# Mutating a nanobody against an ester cyclase

The target was an ester cyclase from Ktedonobacterales.

Target sequence: MKKSELVRLLYEEVLNKGRLELLDELFAAQFVDHSTPEQPCGPAGVRQYIEELRRGFPDLRVVVEDVITEGEKLVVRTTWQGTHLGLYEGHEPDGRQALRSMIQIFVVRDGRLSEEWNEGEGLLDS

Starting nanobody, numbered sequentially: DVQLVESGGGLVHPGGSLRLSCAASGRISDSYLMGWFRQAPGKDREFVAAIFWSDGSAYYADSVQGRFTISRDNDKNSVYLQMNSLKPEDTAVYYCAAEDLLRPYDDDDGFSYWGRGTQVTVSS

Backbone model:
């Protein structure tokens, strides 16, 4: 799968629309998020993370601001927004609206996302 | 601009029920999130419930889950809060609030439109 299609499906279809059935074709079975070492490997860990995120912020919207590619690296700068309407990271919903910037660095192998590093504040960080 | 007017508050015994109404004036479109917040004396305003105007999906604070129901009526441009099994700790001023989710976010976290509030008192 081309990097541009990986970006479109991950952000527009999975994160923004909740199409979690797509995760198995986007992520390698041994996918690792190095910035979240406690996350289970592969699509199962990604599913868990996105389910928790969308439970907390059911109107979650991610806007892709920049896409940069170099070799097997894919770098995506994004803006994340939502309303805290469900339990998230042990915090009960308080109805606040959040806006955060994030940079995600992926390694792409065999047309799938294989590794990630990310930088940015979490949606409930002050 | 959207103007919001709450009604239906009052005094009720523990275990009782009340239904709050919020009439909106002005345009409410599918991009809106409507909600209820409450504030007890000496406490911060807290989230109670919210509903997406587009599809009616509803969300609740843990303290009211299973006891309160938020709903909307497109034809009457109105939002309701059915409050059952009321407890003394539900005593507060209840505020209707609205936000257009297509509005660009700024540094202020929260809803842009607020009503004046309606008092709910749960007392023996």
């Amino acid at each position: 799968m081309k990097k541009s299609e990986l970006v479109r499906l991950l952000y527009e279809e999975v994160l923004n629309k909740g199409r979690l059935e797509l995760l198995d074709e986007l992520f390698a079975a041994q996918f690792v998020d190095h910035s979240t070492p406690e996350q289970p490997c592969g699509p199962a860990g990604v599913r868990q993370y996105i389910e928790e995120l969308r439970r907390g912020f059911p109107d979650l919207r991610v806007v892709v601001e920049d896409v940069i590619t170099e070799g097997e690296k894919l770098v995506v700068r994004t803006t994340w927004q939502g309303t805290h309407l469900g339990l998230y990271e042990g915090h009960e919903p308080d109805g606040r609206q959040a806006l955060r910037s994030m940079i995600q660095i992926f390694v792409v192998r065999d047309g799938r996302l294989s590794e990630e590093w990310n930088e940015g504040e979490g949606l409930l960080d002050s | 601009d959207v103007q919001l007017v709450e009604s239906g508050g009052g005094l009720v015994h523990p275990g009782g029920s009340l239904r709050l109404s919020c009439a909106a004036s002005g345009r409410i479109s599918d991009s809106y999130l409507m909600g209820w917040f409450r504030q007890a004396p000496g406490k911060d305003r807290e989230f109670v419930a919210a509903i997406f105007w587009s599809d009616g999906s509803a969300y609740y604070a843990d303290s009211v889950q299973g006891r309160f129901t938020i709903s909307r009526d497109n034809d009457k441009n109105s939002v309701y809060l059915q409050m059952n099994s009321l407890k003394p700790e539900d005593t507060a001023v209840y505020y209707c609030a609205a936000e257009d989710l297509l509005r660009p976010y700024d540094d202020d976290d929260g809803f842009s439109y607020w009503g004046r509030g309606t008092q709910v008192t749960v007392s023996s």

All structures and binding changes described here were computed, and none was checked by experiment.

## CDR2 and the target's loops

Introducing F52P+D109N into the binder sharply lowered its predicted affinity. Phe52, in CDR2, had packed against the target's Pro58, Asp59 and Leu85, while Asp109, in CDR3, only grazed target Gln97. The mutant had no reliable pose. Proline removes the aromatic ring and constrains the backbone, a plausible cause, although the two mutations were not separated.

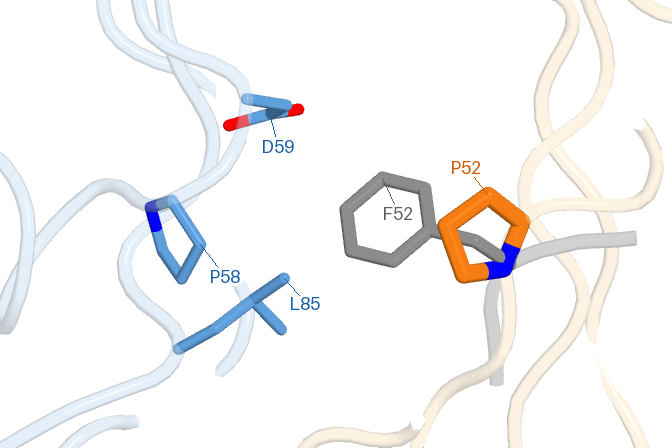
F52P beside target Pro58, Asp59 and Leu85, with the old side chain gray, the new one orange and target residues blue. Throughout, dashed lines are the polar contacts of just the one model drawn; only those that persist from model to model count as bonds in the text.

The F52Y+L101I mutant was expected to bind far less avidly than the parent sequence, meaning the best design so far. Tyrosine added a hydroxyl to the ring at 52, and isoleucine moved the branch point of a CDR3 residue that had brushed target Asp59, Gln81, Thr83 and Gln97. Both changes were conservative, yet the complex could not be modelled with confidence.

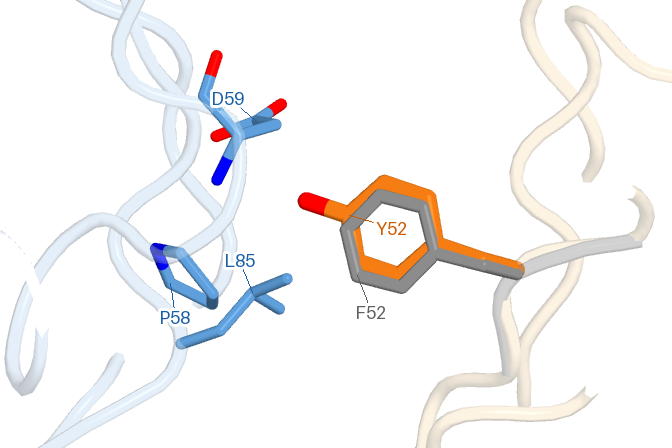
F52Y near target Pro58, Asp59 and Leu85, with the variant laid onto the earlier design's pose.

With F52K+E99Y in place, predicted binding fell steeply. Lys52 kept only a faint contact with target Pro58. In CDR3, Glu99 had hardly reached target Gln97, whereas Tyr99 packed against it and hydrogen-bonded to both Gln81 and Gln97. Binder Leu101 also settled against Asp59, while Tyr105 lost its packing on Gln81. The new bonds may have been too little to offset the loss of the ring's broad nonpolar contact.

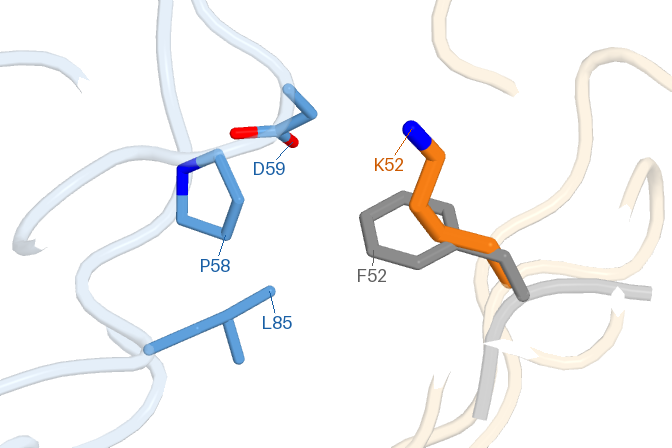
F52K with target Pro58, Asp59 and Leu85.

## CDR3 and the strands bearing Thr83 and Gln97

E99K was predicted to be favorable for binding. Where glutamate had made only a glancing contact, lysine hydrogen-bonded to target Thr83 and Gln97. Its long chain and terminal hydrogen-bond donor probably suited the oxygen atoms of these polar strand residues. Binder Leu101 gained packing on Asp59, and Tyr105 gave up packing on Gln81 and Leu99. This mutant became the parent sequence.

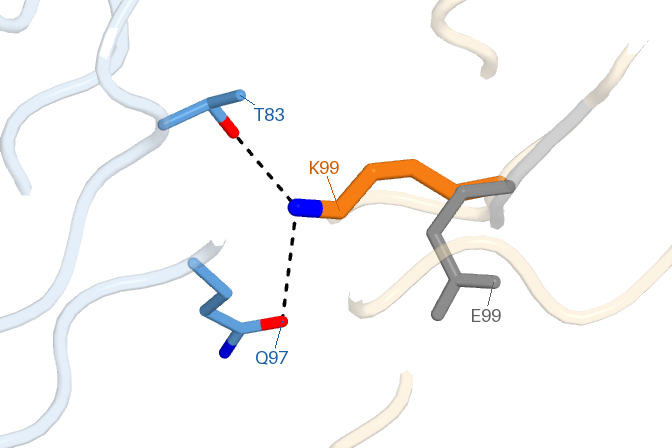
E99K with target Thr83 and Gln97.

Introduced into the binder, K99D+Y105N gave a compromised affinity in the model. Asp99 retained a hydrogen bond to target Gln97 but none to Thr83, possibly because it is shorter and its carboxylate cannot donate. At 105, tyrosine's slight contact with Gln97 gave way to asparagine's slight contact with target Leu99. The lost bond was the more obvious suspect, though either mutation could have contributed.

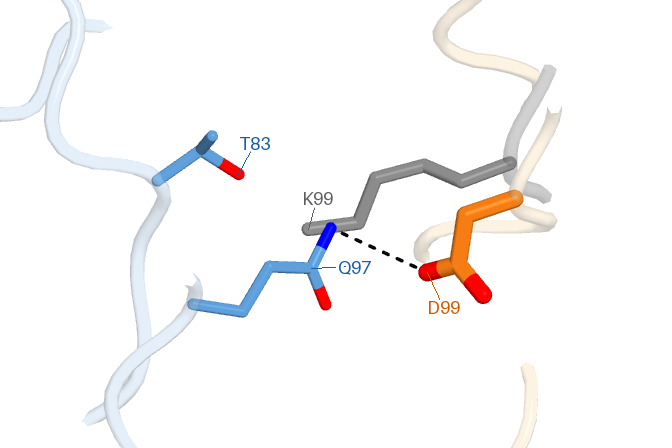
K99D with target Thr83 and Gln97.

The short version for K99F: likely worse binding, by prediction. Phenylalanine's side chain could form neither of lysine's hydrogen bonds. It packed on target Pro58 instead, with the nanobody in a different pose. This single mutation suggested that nonpolar bulk was a poor substitute for polar contacts at 99.

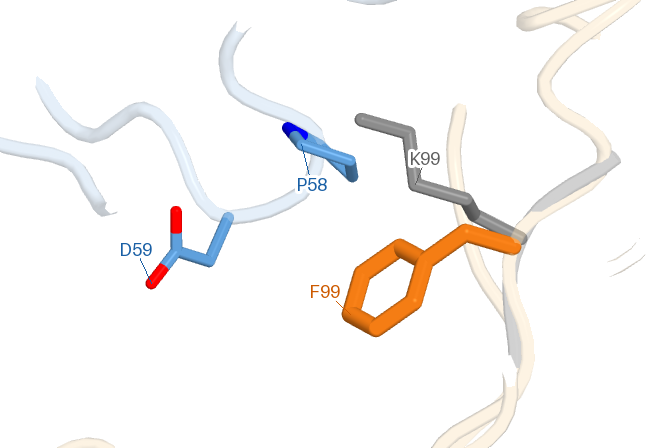
K99F with target Pro58 and Asp59, the old binder laid onto the new pose.

## CDR2 and CDR3 around Asp59

Introducing F52Y+D108E greatly reduced predicted affinity. In the parent sequence, Phe52 lay against target Pro58, Asp59 and Leu85, and the backbone of CDR3's Asp108 hydrogen-bonded to the backbone of target Gln97. No dependable pose remained to show what became of either contact. Tyrosine had now accompanied a large drop with two different partners, hinting that its hydroxyl was hard to accommodate.

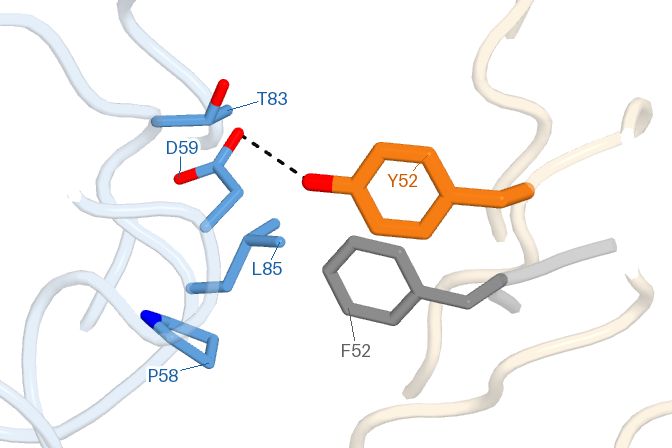
F52Y with target Pro58, Asp59, Thr83 and Leu85.

The F52Q mutant was modelled as binding much less avidly than the parent sequence. A flexible polar amide replaced the ring, and the nanobody no longer had a well-defined placement. With no second mutation involved, this trial tied the loss to position 52. The nonpolar surfaces of target Pro58 and Leu85 probably needed a hydrophobic partner.

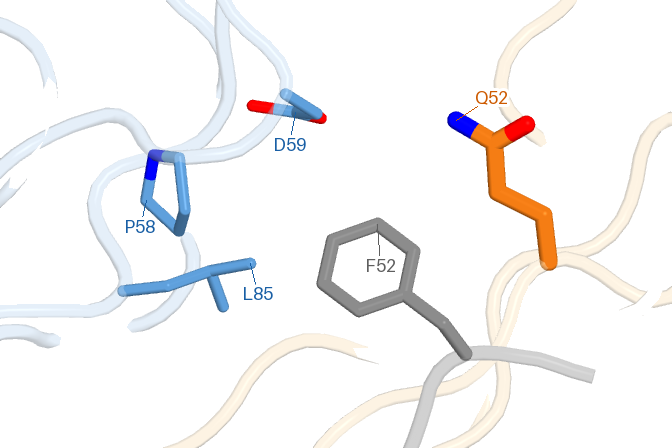
F52Q with target Pro58, Asp59 and Leu85.

With L101P+D108S in place, computed binding dropped sharply. Leu101 had packed on target Asp59, but proline only skimmed Asp59 and Gln81. Ser108 lacked the backbone bond to Gln97 and made no lasting contact. The pose shifted, and binder Phe52 lost its packing on Pro58. Proline may have reshaped CDR3, with effects that reached the neighboring loop.

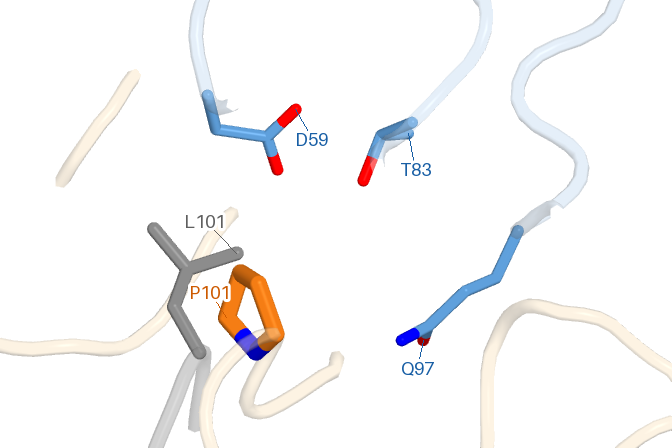
L101P with target Asp59, Thr83 and Gln97.

F52Y+L101D was predicted to be highly unfavorable for binding. It again added a hydroxyl to the ring that had covered target Pro58 and Leu85, and it put a carboxylate where leucine had packed on target Asp59. Repulsion between the aspartates was conceivable, but there was no trustworthy pose in which to check it, and F52Y might have been enough alone.

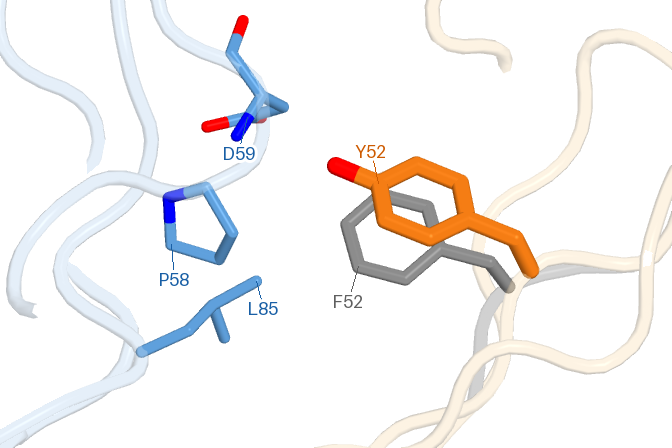
F52Y with target Pro58, Asp59 and Leu85.

## Contacts from Gln81 to Gln97

Introduced into the binder, L33S gave a severely compromised predicted affinity. Leu33, in CDR1, had packed against target Thr83 and Leu85. Serine is small and polar, so it probably left that surface uncovered, and the model found no convincing pose.

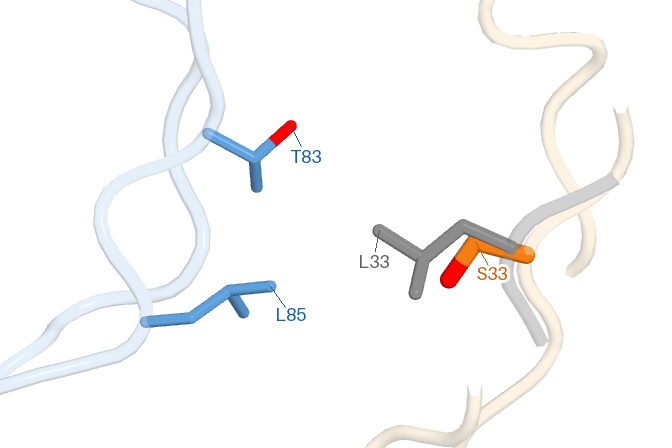
L33S near target Thr83 and Leu85, with the variant laid onto the earlier design's pose.

The short version for D107S+D108R: likely better binding, according to the model. Neither aspartate nor serine at CDR3 position 107 made a persistent target contact. Arg108 made none either, and Asp108's backbone bond to Gln97 was gone. The contacts therefore did not explain the gain. Making an acidic loop less negative may have helped against a target rich in acidic residues, but neither mutation was tested alone. Both joined E99K in the parent sequence.

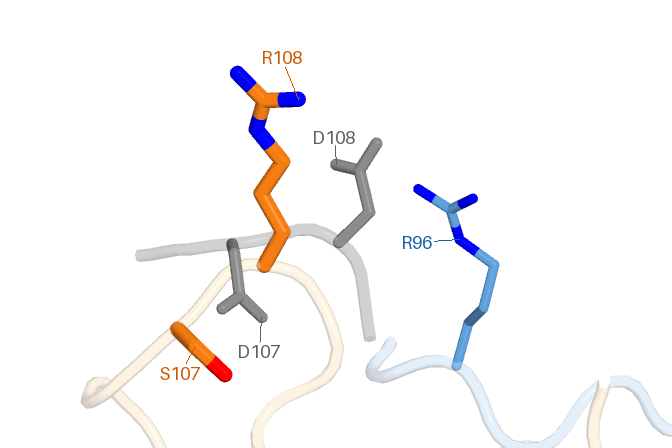
D107S+D108R with target Arg96.

Introducing P104R+Y105N left predicted affinity about the same. In CDR3, Pro104 had packed on target Gln81 and made a backbone hydrogen bond to Gln97, while Arg104 merely brushed Thr79 and Gln81. Asn105 formed a backbone hydrogen bond to Gln97, replacing tyrosine's light contacts with Gln97 and Leu99. Binder Arg108 gained a backbone bond to Gln97 and packed on target Arg96, bringing like charges together, while Lys99 lost its bond to Gln97. Gains and losses apparently balanced, and the parent sequence was kept.

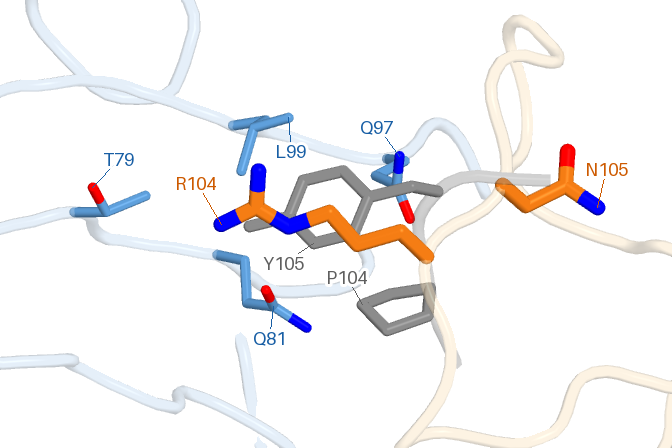
P104R+Y105N with target Thr79, Gln81, Gln97 and Leu99.

The L33F+Y59F mutant was expected to bind far less avidly than the parent sequence. Binder Leu33 had rested on target Thr83 and Leu85, and binder Tyr59, in CDR2, on Pro58 and Leu85. The mutant could not be placed reliably. A bulkier ring at 33 may have crowded the interface, or the missing hydroxyl at 59 may have mattered.

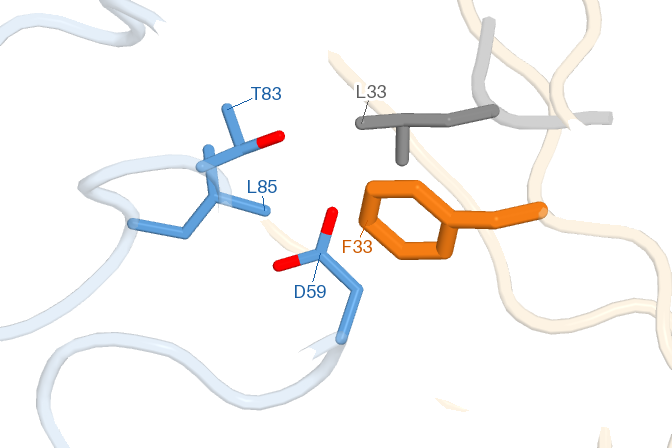
L33F with target Asp59, Thr83 and Leu85.

With D109Q in place, predicted binding fell substantially. Binder Asp109 had only grazed target Gly95, Gln109 made no stable contact, and binder Lys99 even gained packing on Gln97. These small differences did not account for the drop. Aspartate may have supported the shape of CDR3, and removing negative charge was evidently not helpful everywhere.

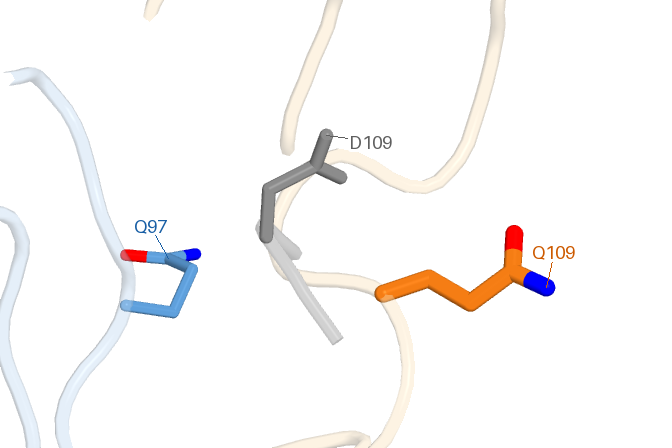
D109Q with target Gln97.

L101W was predicted to be unfavorable for binding. Tryptophan packed on target Asp59 just as leucine had, so the larger side chain gained no new partner. The contacts offered no clear reason for the decline, although the rigid ring may have fitted less well.

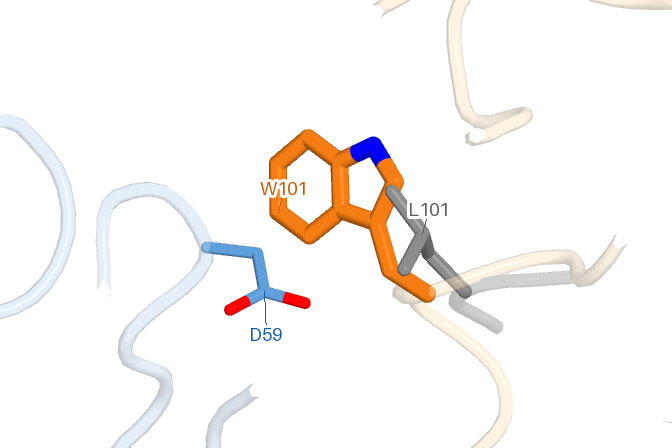
L101W with target Asp59.

## The interface as a whole

The best design carried E99K+D107S+D108R. It had a confidently modelled interface and was predicted to bind far better than the starting nanobody.

Final sequence: DVQLVESGGGLVHPGGSLRLSCAASGRISDSYLMGWFRQAPGKDREFVAAIFWSDGSAYYADSVQGRFTISRDNDKNSVYLQMNSLKPEDTAVYYCAAKDLLRPYDSRDGFSYWGRGTQVTVSS

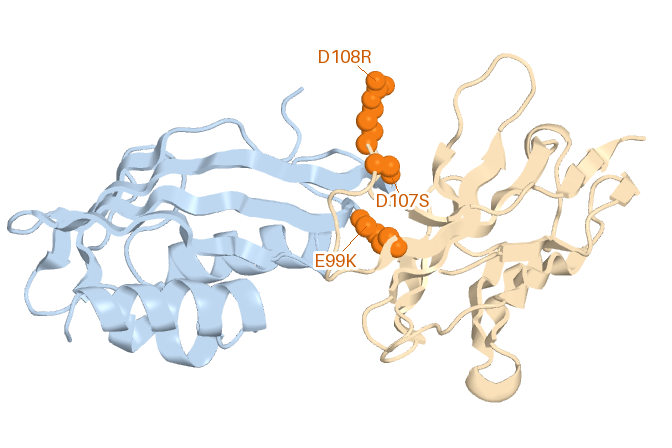
The final complex, with the target pale blue, the binder pale orange and side chains that differ from the start as orange spheres.

The predictions favored hydrophobic cover for the target's Pro58 and Leu85 region, supplied by binder Leu33, Phe52 and Tyr59. Framework Phe47, never mutated, extended that cover across target Leu85 and Pro93 to Gly95. Binder Asp62 sat against the like-charged target Glu92 and was also untested.

In CDR3, the predictions favored a long hydrogen-bond donor, lysine, at 99 to reach target Thr83 and Gln97, leucine at 101 against Asp59, and serine with arginine at 107 and 108. Pro104 contacted Gln81 and Gln97 but could be exchanged together with Tyr105 at little predicted cost. The changes the predictions argued against were replacing Phe52, even with tyrosine, shrinking Leu33 to serine, putting phenylalanine at 99 or tryptophan at 101, and giving up Asp109 despite its minimal contact with the target.